# Nanobody mutations at the interface with a GIY-YIG nuclease family protein

Target, a GIY-YIG nuclease family protein from a Dehalococcoidia bacterium: MAINKPWLRFTRENVEKAPDCQGIYEICSLTPEGKRLWRLGKVHNLRQRLITRLTDPPPPENCYFRYFEAGLSHDIDVLAGALFDSYTRPAREAWEEENKP

Starting nanobody (VHH), numbered sequentially like the target: QVQLVESGGGSVQPGGSLRLSCVVSGYTSSVNLVGWFRQVPGKGLEWVSGISRRRGKTYYADSVKGRFTISQDNAKNTVYLQMNSLKPEDTAMYYCAAFILDPRGITLTVYWGKGTQVTVSS

All structures and outcomes described here were predicted by computation, and none was measured.

## The CDR3 strand and the helical face

For design 1, the binder variant p.Gly105Tyr + p.Val110Ser, binding probably deteriorated sharply relative to the starting baseline. Binder Val110 had rested against target Leu37 and paired its backbone with Trp38, while Gly105 had only grazed the target. Serine offers less nonpolar surface and tyrosine needs more room, but the variant could not be placed reliably, leaving the cause open.

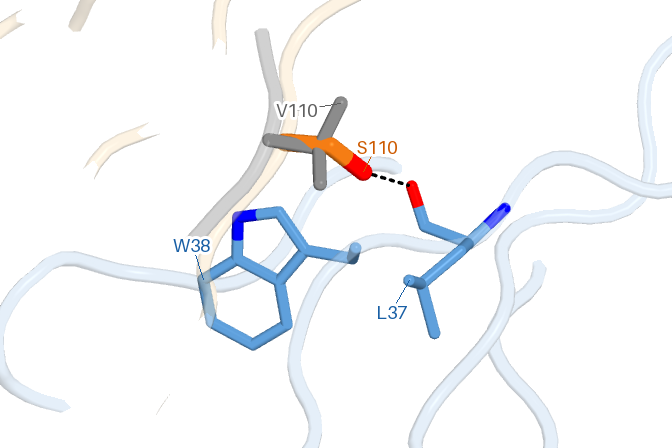
Close-up of p.Val110Ser beside target Leu37 and Trp38, with the old side chain gray, the new one orange and target residues blue. In every panel, a dashed line is a polar contact in that particular model; the description keeps to bonds found in a majority of the models.

In design 2, p.Leu33Tyr + p.Leu108Tyr, the binder's predicted hold was weaker. In CDR1, Tyr33 extended leucine's contact with target Pro90 to Ala91 and Ala94. In CDR3, Tyr108 stayed paired with target Leu40 but exchanged Phe84 for Thr88 and Arg92. A large ring with a polar tip may have fitted this greasy spot poorly.

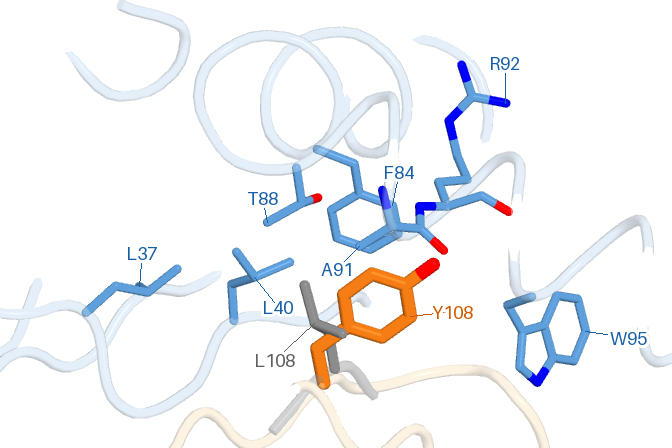
p.Leu108Tyr with target Leu40, Phe84, Thr88 and Arg92.

The computed verdict on design 3, p.Phe99Arg + p.Ile106Val, was greatly reduced binding. Binder Phe99 had covered target Thr88 and Ala91, and Ile106 had lain along Lys42, hydrogen-bonded to its backbone. No dependable complex emerged, although placing a charge against uncharged helix residues was a plausible liability.

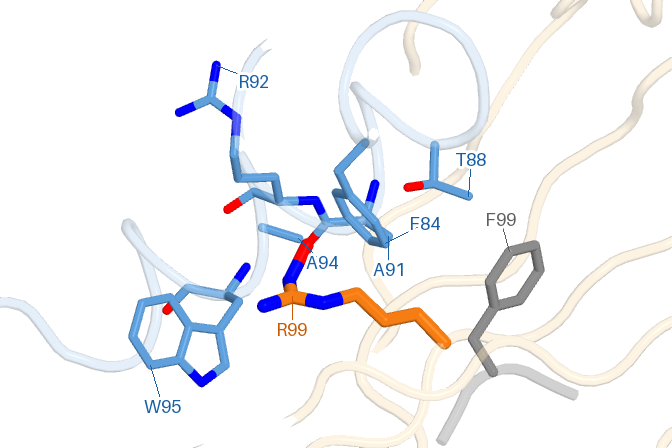
p.Phe99Arg with target Thr88, Ala91 and their neighbors.

After p.Tyr59Trp + p.Phe99Tyr (design 4), the expected affinity was lower. In CDR2, the larger Trp59 left target Pro90, kept Glu93 and reached Ala94 and Glu97. Binder Tyr99 retained target Ala91 but lost Thr88, and Thr107 lost its hydrogen bond to target Arg53. The added hydroxyl may have disturbed a close fit, though neither mutation was isolated.

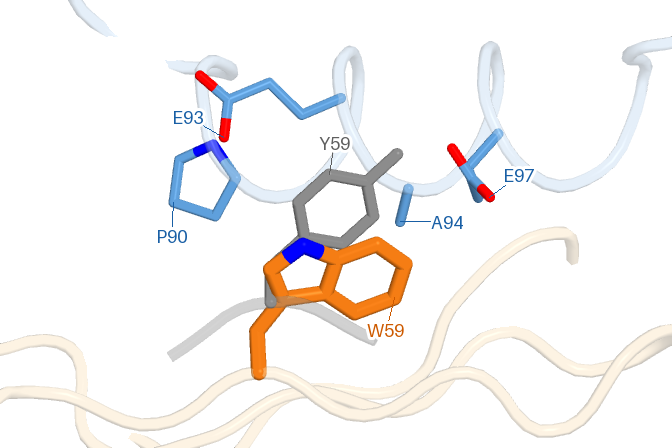
p.Tyr59Trp with target Pro90, Glu93, Ala94 and Glu97.

Predicted affinity for design 5, p.Leu108His + p.Thr109Ile, went down steeply. Binder Leu108 had nestled against target Leu40 and Phe84, and Thr109 had hydrogen-bonded to Arg39. The pair put a polar ring at a nonpolar site and removed a hydroxyl from a polar one. Either could have mattered, as the binding mode was unresolved.

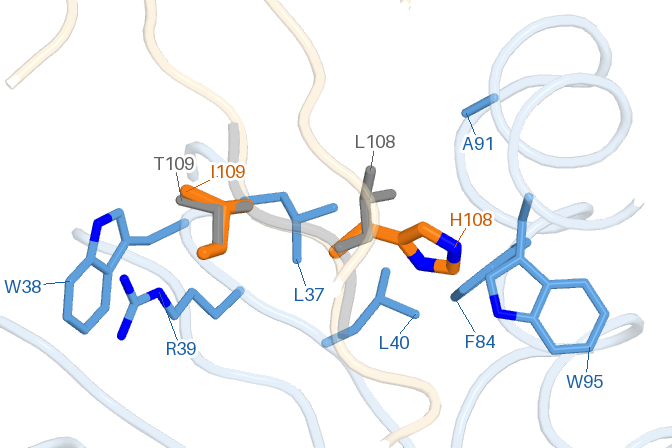
p.Leu108His + p.Thr109Ile laid onto the earlier pose, near target Arg39, Leu40 and Phe84.

Design 6, p.Phe99Lys + p.Thr109Trp, was a far weaker predicted hit than the baseline. It again replaced the ring over target Thr88 and Ala91 with a positive charge, and substituted a bulky indole for the hydroxyl facing Arg39. Its position on the target was too uncertain to assign contacts.

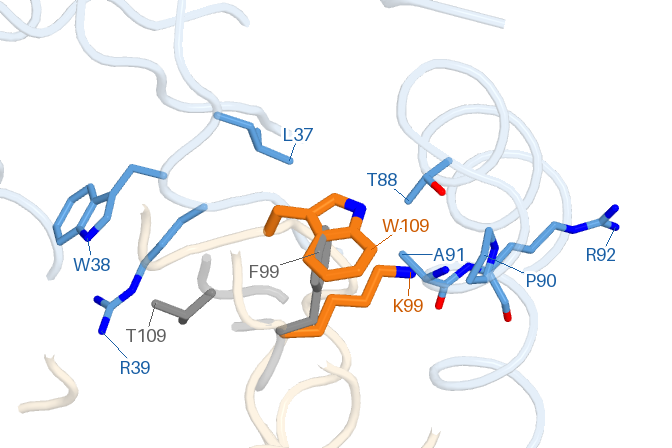
p.Thr109Trp + p.Phe99Lys laid onto the earlier pose, near target Arg39, Thr88 and Ala91.

For design 7, p.Arg104Phe + p.Leu108Met, predicted binding persisted essentially unchanged, and the starting sequence remained the baseline. Binder residue 104 made no consistent contact in either form. Met108 reproduced leucine's contacts with target Leu40 and Phe84, suggesting that a flexible, nonpolar chain suited this site.

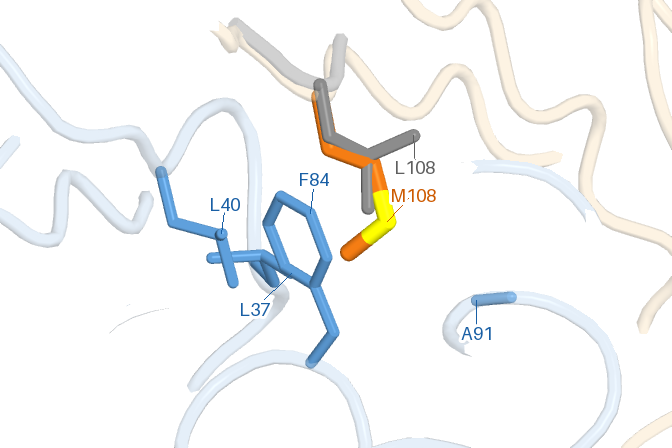
p.Leu108Met with target Leu37, Leu40, Phe84 and Ala91.

## CDR1 and the basic patch

In design 8, p.Leu33Tyr + p.Ile106Gly, the modelled hold on the target was stronger, and both mutations entered the baseline. Binder Tyr33 again spanned target Pro90, Ala91 and Ala94, a surface of small side chains that can accommodate a flat ring. Gly106 gave up side-chain contact with target Lys42 but kept the backbone bond. CDR2 gained contacts with target Ala94 and Glu98, while the Thr107 bond to target Arg53 and the Leu108 contact with target Phe84 disappeared. Because Tyr33 also occurred in design 2, that earlier decline more likely came from Tyr108.

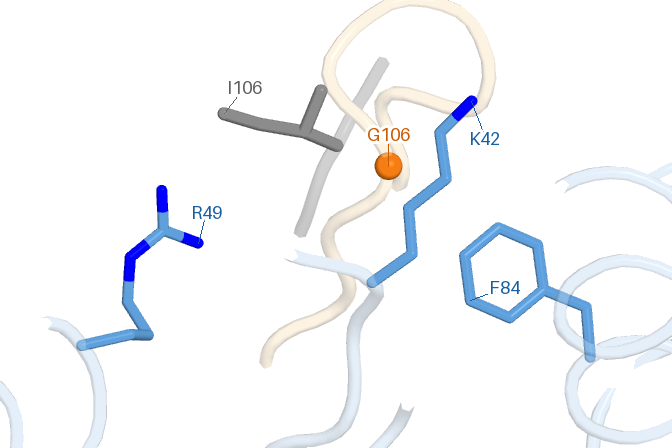
p.Ile106Gly with target Lys42, Arg49 and Phe84.

The computed verdict on design 9, p.Gly106Glu + p.Thr107Glu, was improved binding, and it became the baseline. Binder Glu106 kept the backbone bond to target Lys42, regained side-chain contact there and formed a salt bridge with Arg49. Where Thr107 had only skimmed the surface, Glu107 hydrogen-bonded to target Tyr25 and formed salt bridges with Arg39 and Arg53. Matching this basic patch with carboxylates apparently outweighed the loss of some contacts along the target's Arg92–Trp95 stretch.

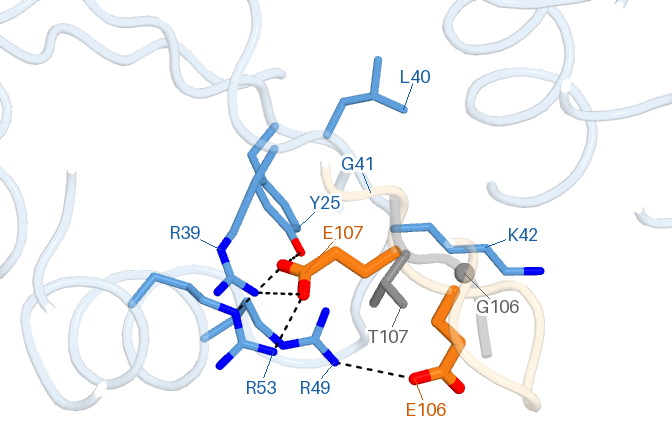
p.Thr107Glu + p.Gly106Glu with target Tyr25, Arg39, Lys42, Arg49 and Arg53.

After p.Asn32Glu + p.Glu106Ile (design 10), the expected affinity was lower. Binder residue 32 touched target Trp95 in both forms. Ile106 preserved the contacts with target Lys42 but could not form the Arg49 salt bridge. That loss may have contributed, as may the new CDR1 charge near the acidic end of the target helix.

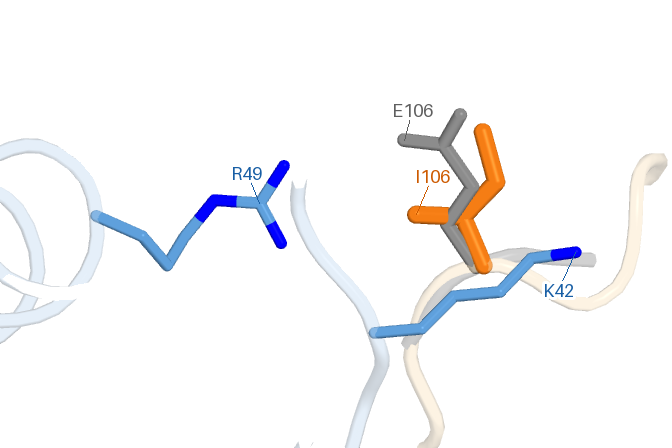
p.Glu106Ile with target Lys42 and Arg49.

Predicted affinity for design 11, p.Tyr33Leu + p.Glu107Leu, went down. Binder Leu33 reached only target Ala91. Leu107 lay against target Arg39 and Arg53 without balancing their charges, and both the bond to target Tyr25 and the salt bridge from binder Glu106 were lost. The result was consistent with a preference for acid here, although coverage of the helix had also shrunk.

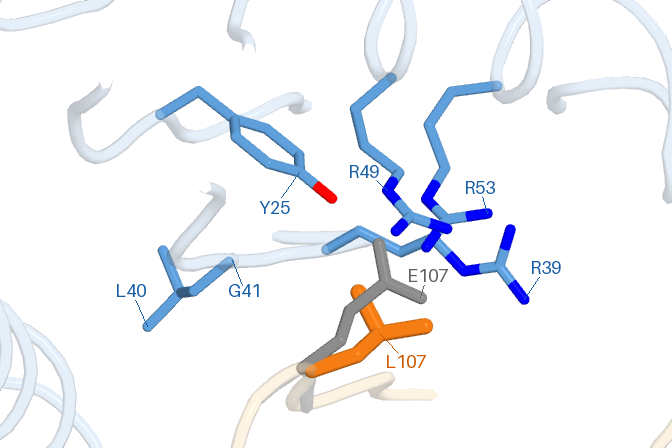
p.Glu107Leu with target Tyr25, Arg39, Arg49 and Arg53.

Design 12, p.Tyr33Phe + p.Arg55Gln, was a comparable predicted hit to the baseline and was not adopted. Binder Phe33 covered the same target residues as tyrosine, so the hydroxyl appeared dispensable. Gln55 retained arginine's hydrogen bonds to target Glu97 and Glu98. Each involved a backbone group, which may explain why the charge could be spared.

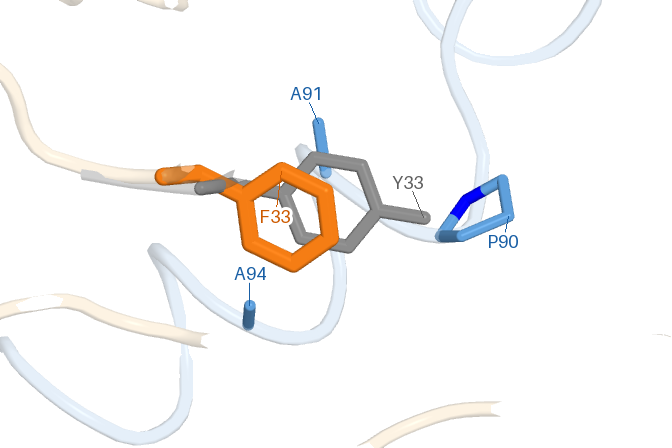
p.Tyr33Phe with target Pro90, Ala91 and Ala94.

For design 13, p.Gly105Ser + p.Thr109Lys, binding probably deteriorated severely. Binder Ser105, like glycine, stayed peripheral. Lys109 lost threonine's hydrogen bond to target Arg39 and brought like charges together. Binder Glu106 gained a salt bridge to target Lys42 but lost its backbone bond there and its bridge to Arg49. Either repulsion or the loss of glycine's flexibility could have loosened the strand pairing.

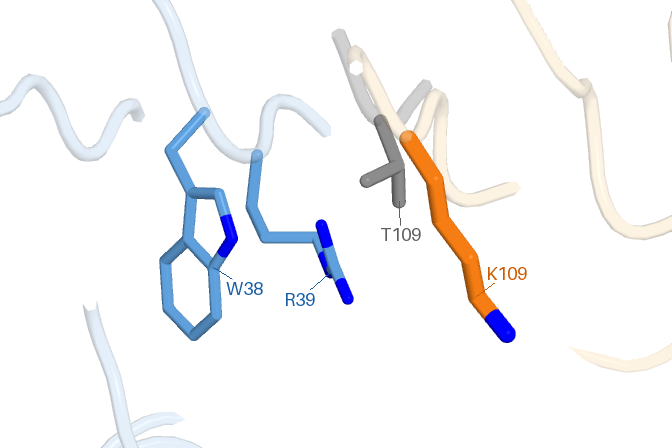
p.Thr109Lys with target Trp38 and Arg39.

## CDR1 and CDR2 along the helix

In design 14, p.Tyr33Asp + p.Tyr59Gly, the predicted hold was weaker. Both binder rings had contacted target Ala94. Asp33 merely brushed target Thr88, and Gly59 made no lasting contact. The binder shifted, losing contacts with target Arg36, Trp95 and Glu98 while gaining others, including one with Tyr87. Removing both rings may have left the helix too little support.

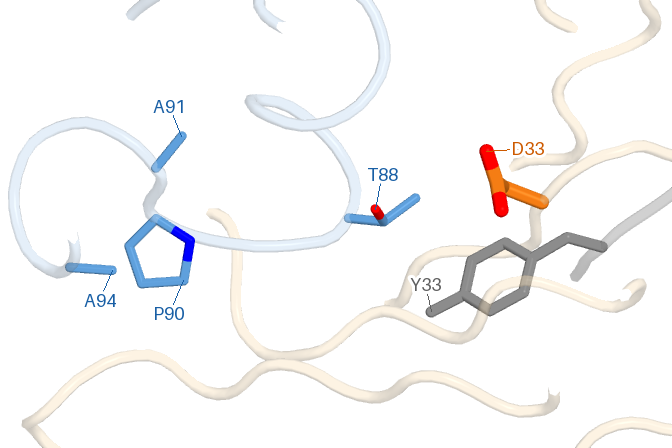
p.Tyr33Asp with target Thr88, Pro90, Ala91 and Ala94.

The computed verdict on design 15, p.Tyr33Phe + p.Tyr59Trp, was roughly unchanged binding, and the baseline stood. Binder Phe33 kept target Ala91 and Ala94 but not Pro90, and Trp59 took over tyrosine's contact with Ala94. This tolerance of Trp59 cast more suspicion on Tyr99 in design 4, albeit in a different background.

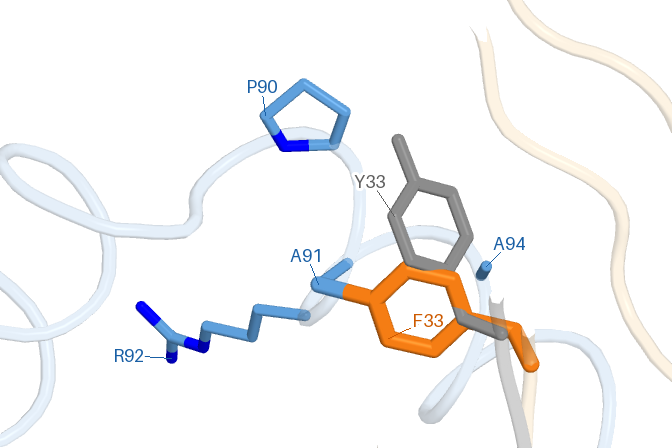
p.Tyr33Phe with target Pro90, Ala91, Arg92 and Ala94.

After p.Tyr33Asn + p.Arg55Pro (design 16), the expected affinity was about the same, and neither mutation was kept. Binder Asn33 only grazed target Thr88, and Pro55 lost the bonds to Glu97 and Glu98. The binder moved, bringing Trp47 and Tyr59 against target Arg89 and Phe99 against target Tyr87. These contacts may have compensated, so a ring at position 33 was evidently not essential.

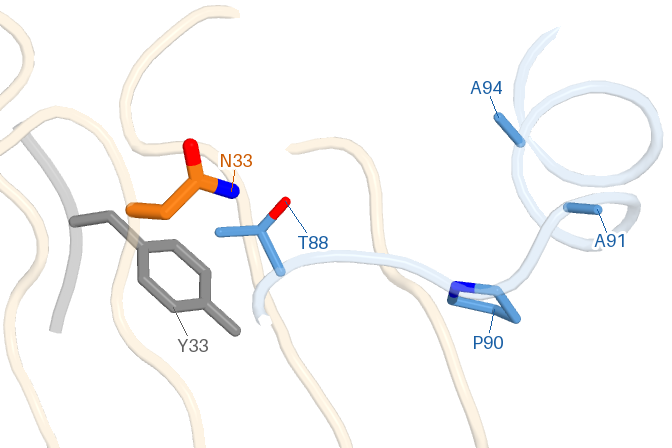
p.Tyr33Asn with target Thr88, Pro90, Ala91 and Ala94.

## The aromatic groove and its edges

Predicted affinity for design 17, p.Arg54Lys + p.Leu101Phe, went up, and it replaced the baseline. Binder Lys54 kept the contacts with target Glu98 and added a hydrogen bond to Asn99. Phe101 retained leucine's partners, target Phe84 and Trp95, and also reached Ala91 and Arg92, plausibly filling this aromatic groove more completely. Framework Phe37 and Trp47 met target Tyr87, and binder Arg55 formed a salt bridge with target Glu97. Binder Glu106 lost its salt bridge, while Glu107 now paired with target Arg49 and Arg53 instead of Arg39 and Arg53. The gain could not be assigned to one mutation.

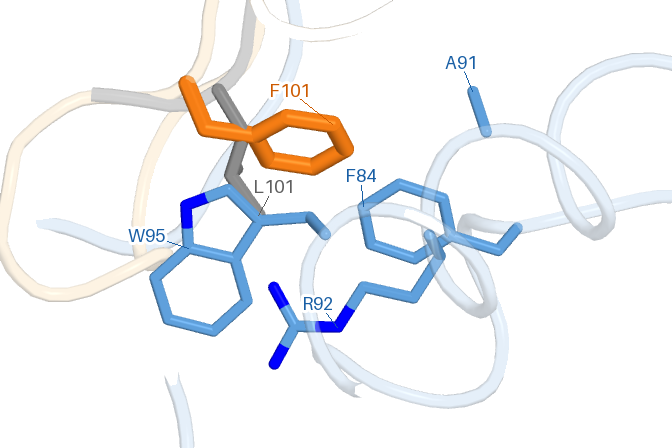
p.Leu101Phe with target Phe84, Ala91, Arg92 and Trp95.

Design 18, p.Phe101Leu + p.Glu107Asp, was a much weaker predicted hit than the baseline. Binder Leu101 lost target Ala91 and Arg92, and the Phe37 and Trp47 contacts with target Tyr87 vanished. The shorter Asp107 kept its polar bonds but no longer lay against target Tyr25, Val43 and Arg49. Charge alone therefore seemed insufficient, and close packing at one or both positions probably mattered.

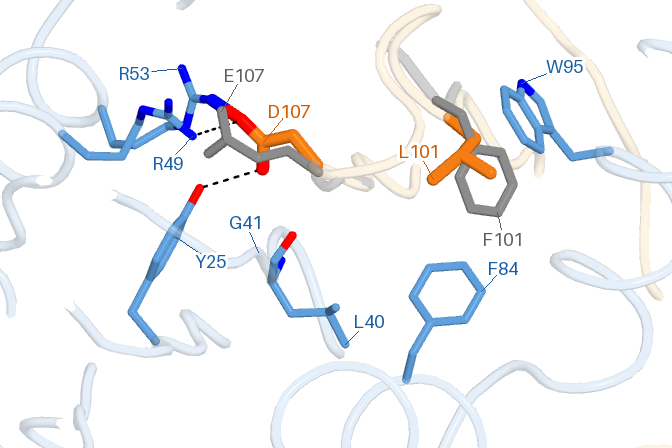
p.Glu107Asp + p.Phe101Leu with target Tyr25, Arg49, Arg53, Phe84 and Trp95.

For design 19, p.Tyr33Arg + p.Gly105Lys, binding probably deteriorated. Binder Arg33 hydrogen-bonded to the backbone of target Ala91 and still touched Ala94, but left Pro90, and both Phe99 and Phe101 lost target Ala91. The backbone bond from binder residue 105 moved from target Arg92 to Arg49. Arginine may have disrupted the aromatic cluster, while lysine added positive charge beside a basic patch.

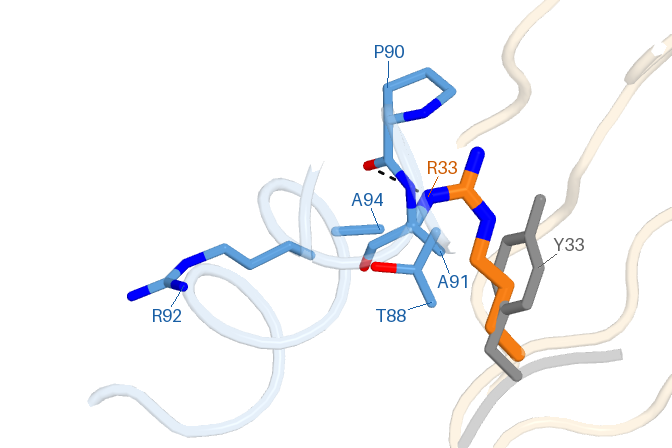
p.Tyr33Arg with target Pro90, Ala91 and Ala94.

## What the predictions favored

Design 17 was the best overall, with a confidently modelled interface and far stronger predicted binding than the start. It carried p.Leu33Tyr + p.Arg54Lys + p.Leu101Phe + p.Ile106Glu + p.Thr107Glu.

Final sequence: QVQLVESGGGSVQPGGSLRLSCVVSGYTSSVNYVGWFRQVPGKGLEWVSGISRKRGKTYYADSVKGRFTISQDNAKNTVYLQMNSLKPEDTAMYYCAAFIFDPRGEELTVYWGKGTQVTVSS

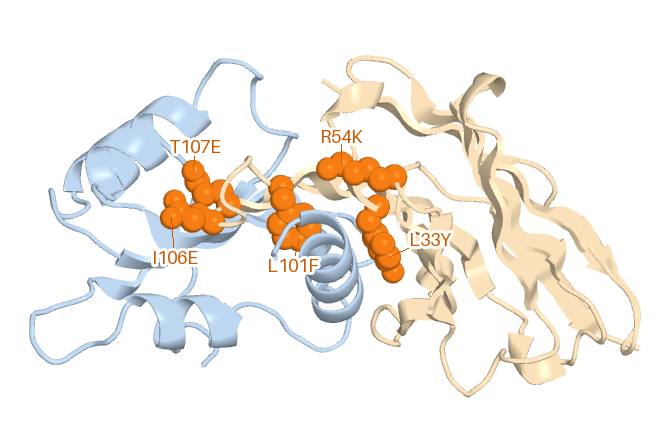
The whole final complex, with the target pale blue, the binder pale orange and side chains differing from the start as orange spheres.

The predictions favored a CDR3 whose residues 106, 108 and 110 paired backbones with target Lys42, Leu40 and Trp38, continued by framework Trp112 against target Arg36 and Leu37. The preferred side chains were leucine or methionine at 108, threonine at 109 and valine at 110. The target's basic patch was best met by glutamate at binder 107, with weaker evidence for glutamate at 106.

Along the target helix, the models favored phenylalanine at binder 99 and 101, tyrosine or phenylalanine at 33, and an aromatic ring at 59. Lys54 provided hydrogen bonds to target Glu98 and Asn99, while binder positions 55 and 104 were tolerant.

Although mutations were always tested in pairs, the predictions argued against positive charge at binder 99 or 109, polar rings at 108, shortening 101 and 107 together, and stripping the rings from both 33 and 59. Every design that replaced Gly105 or Thr109 also fared worse.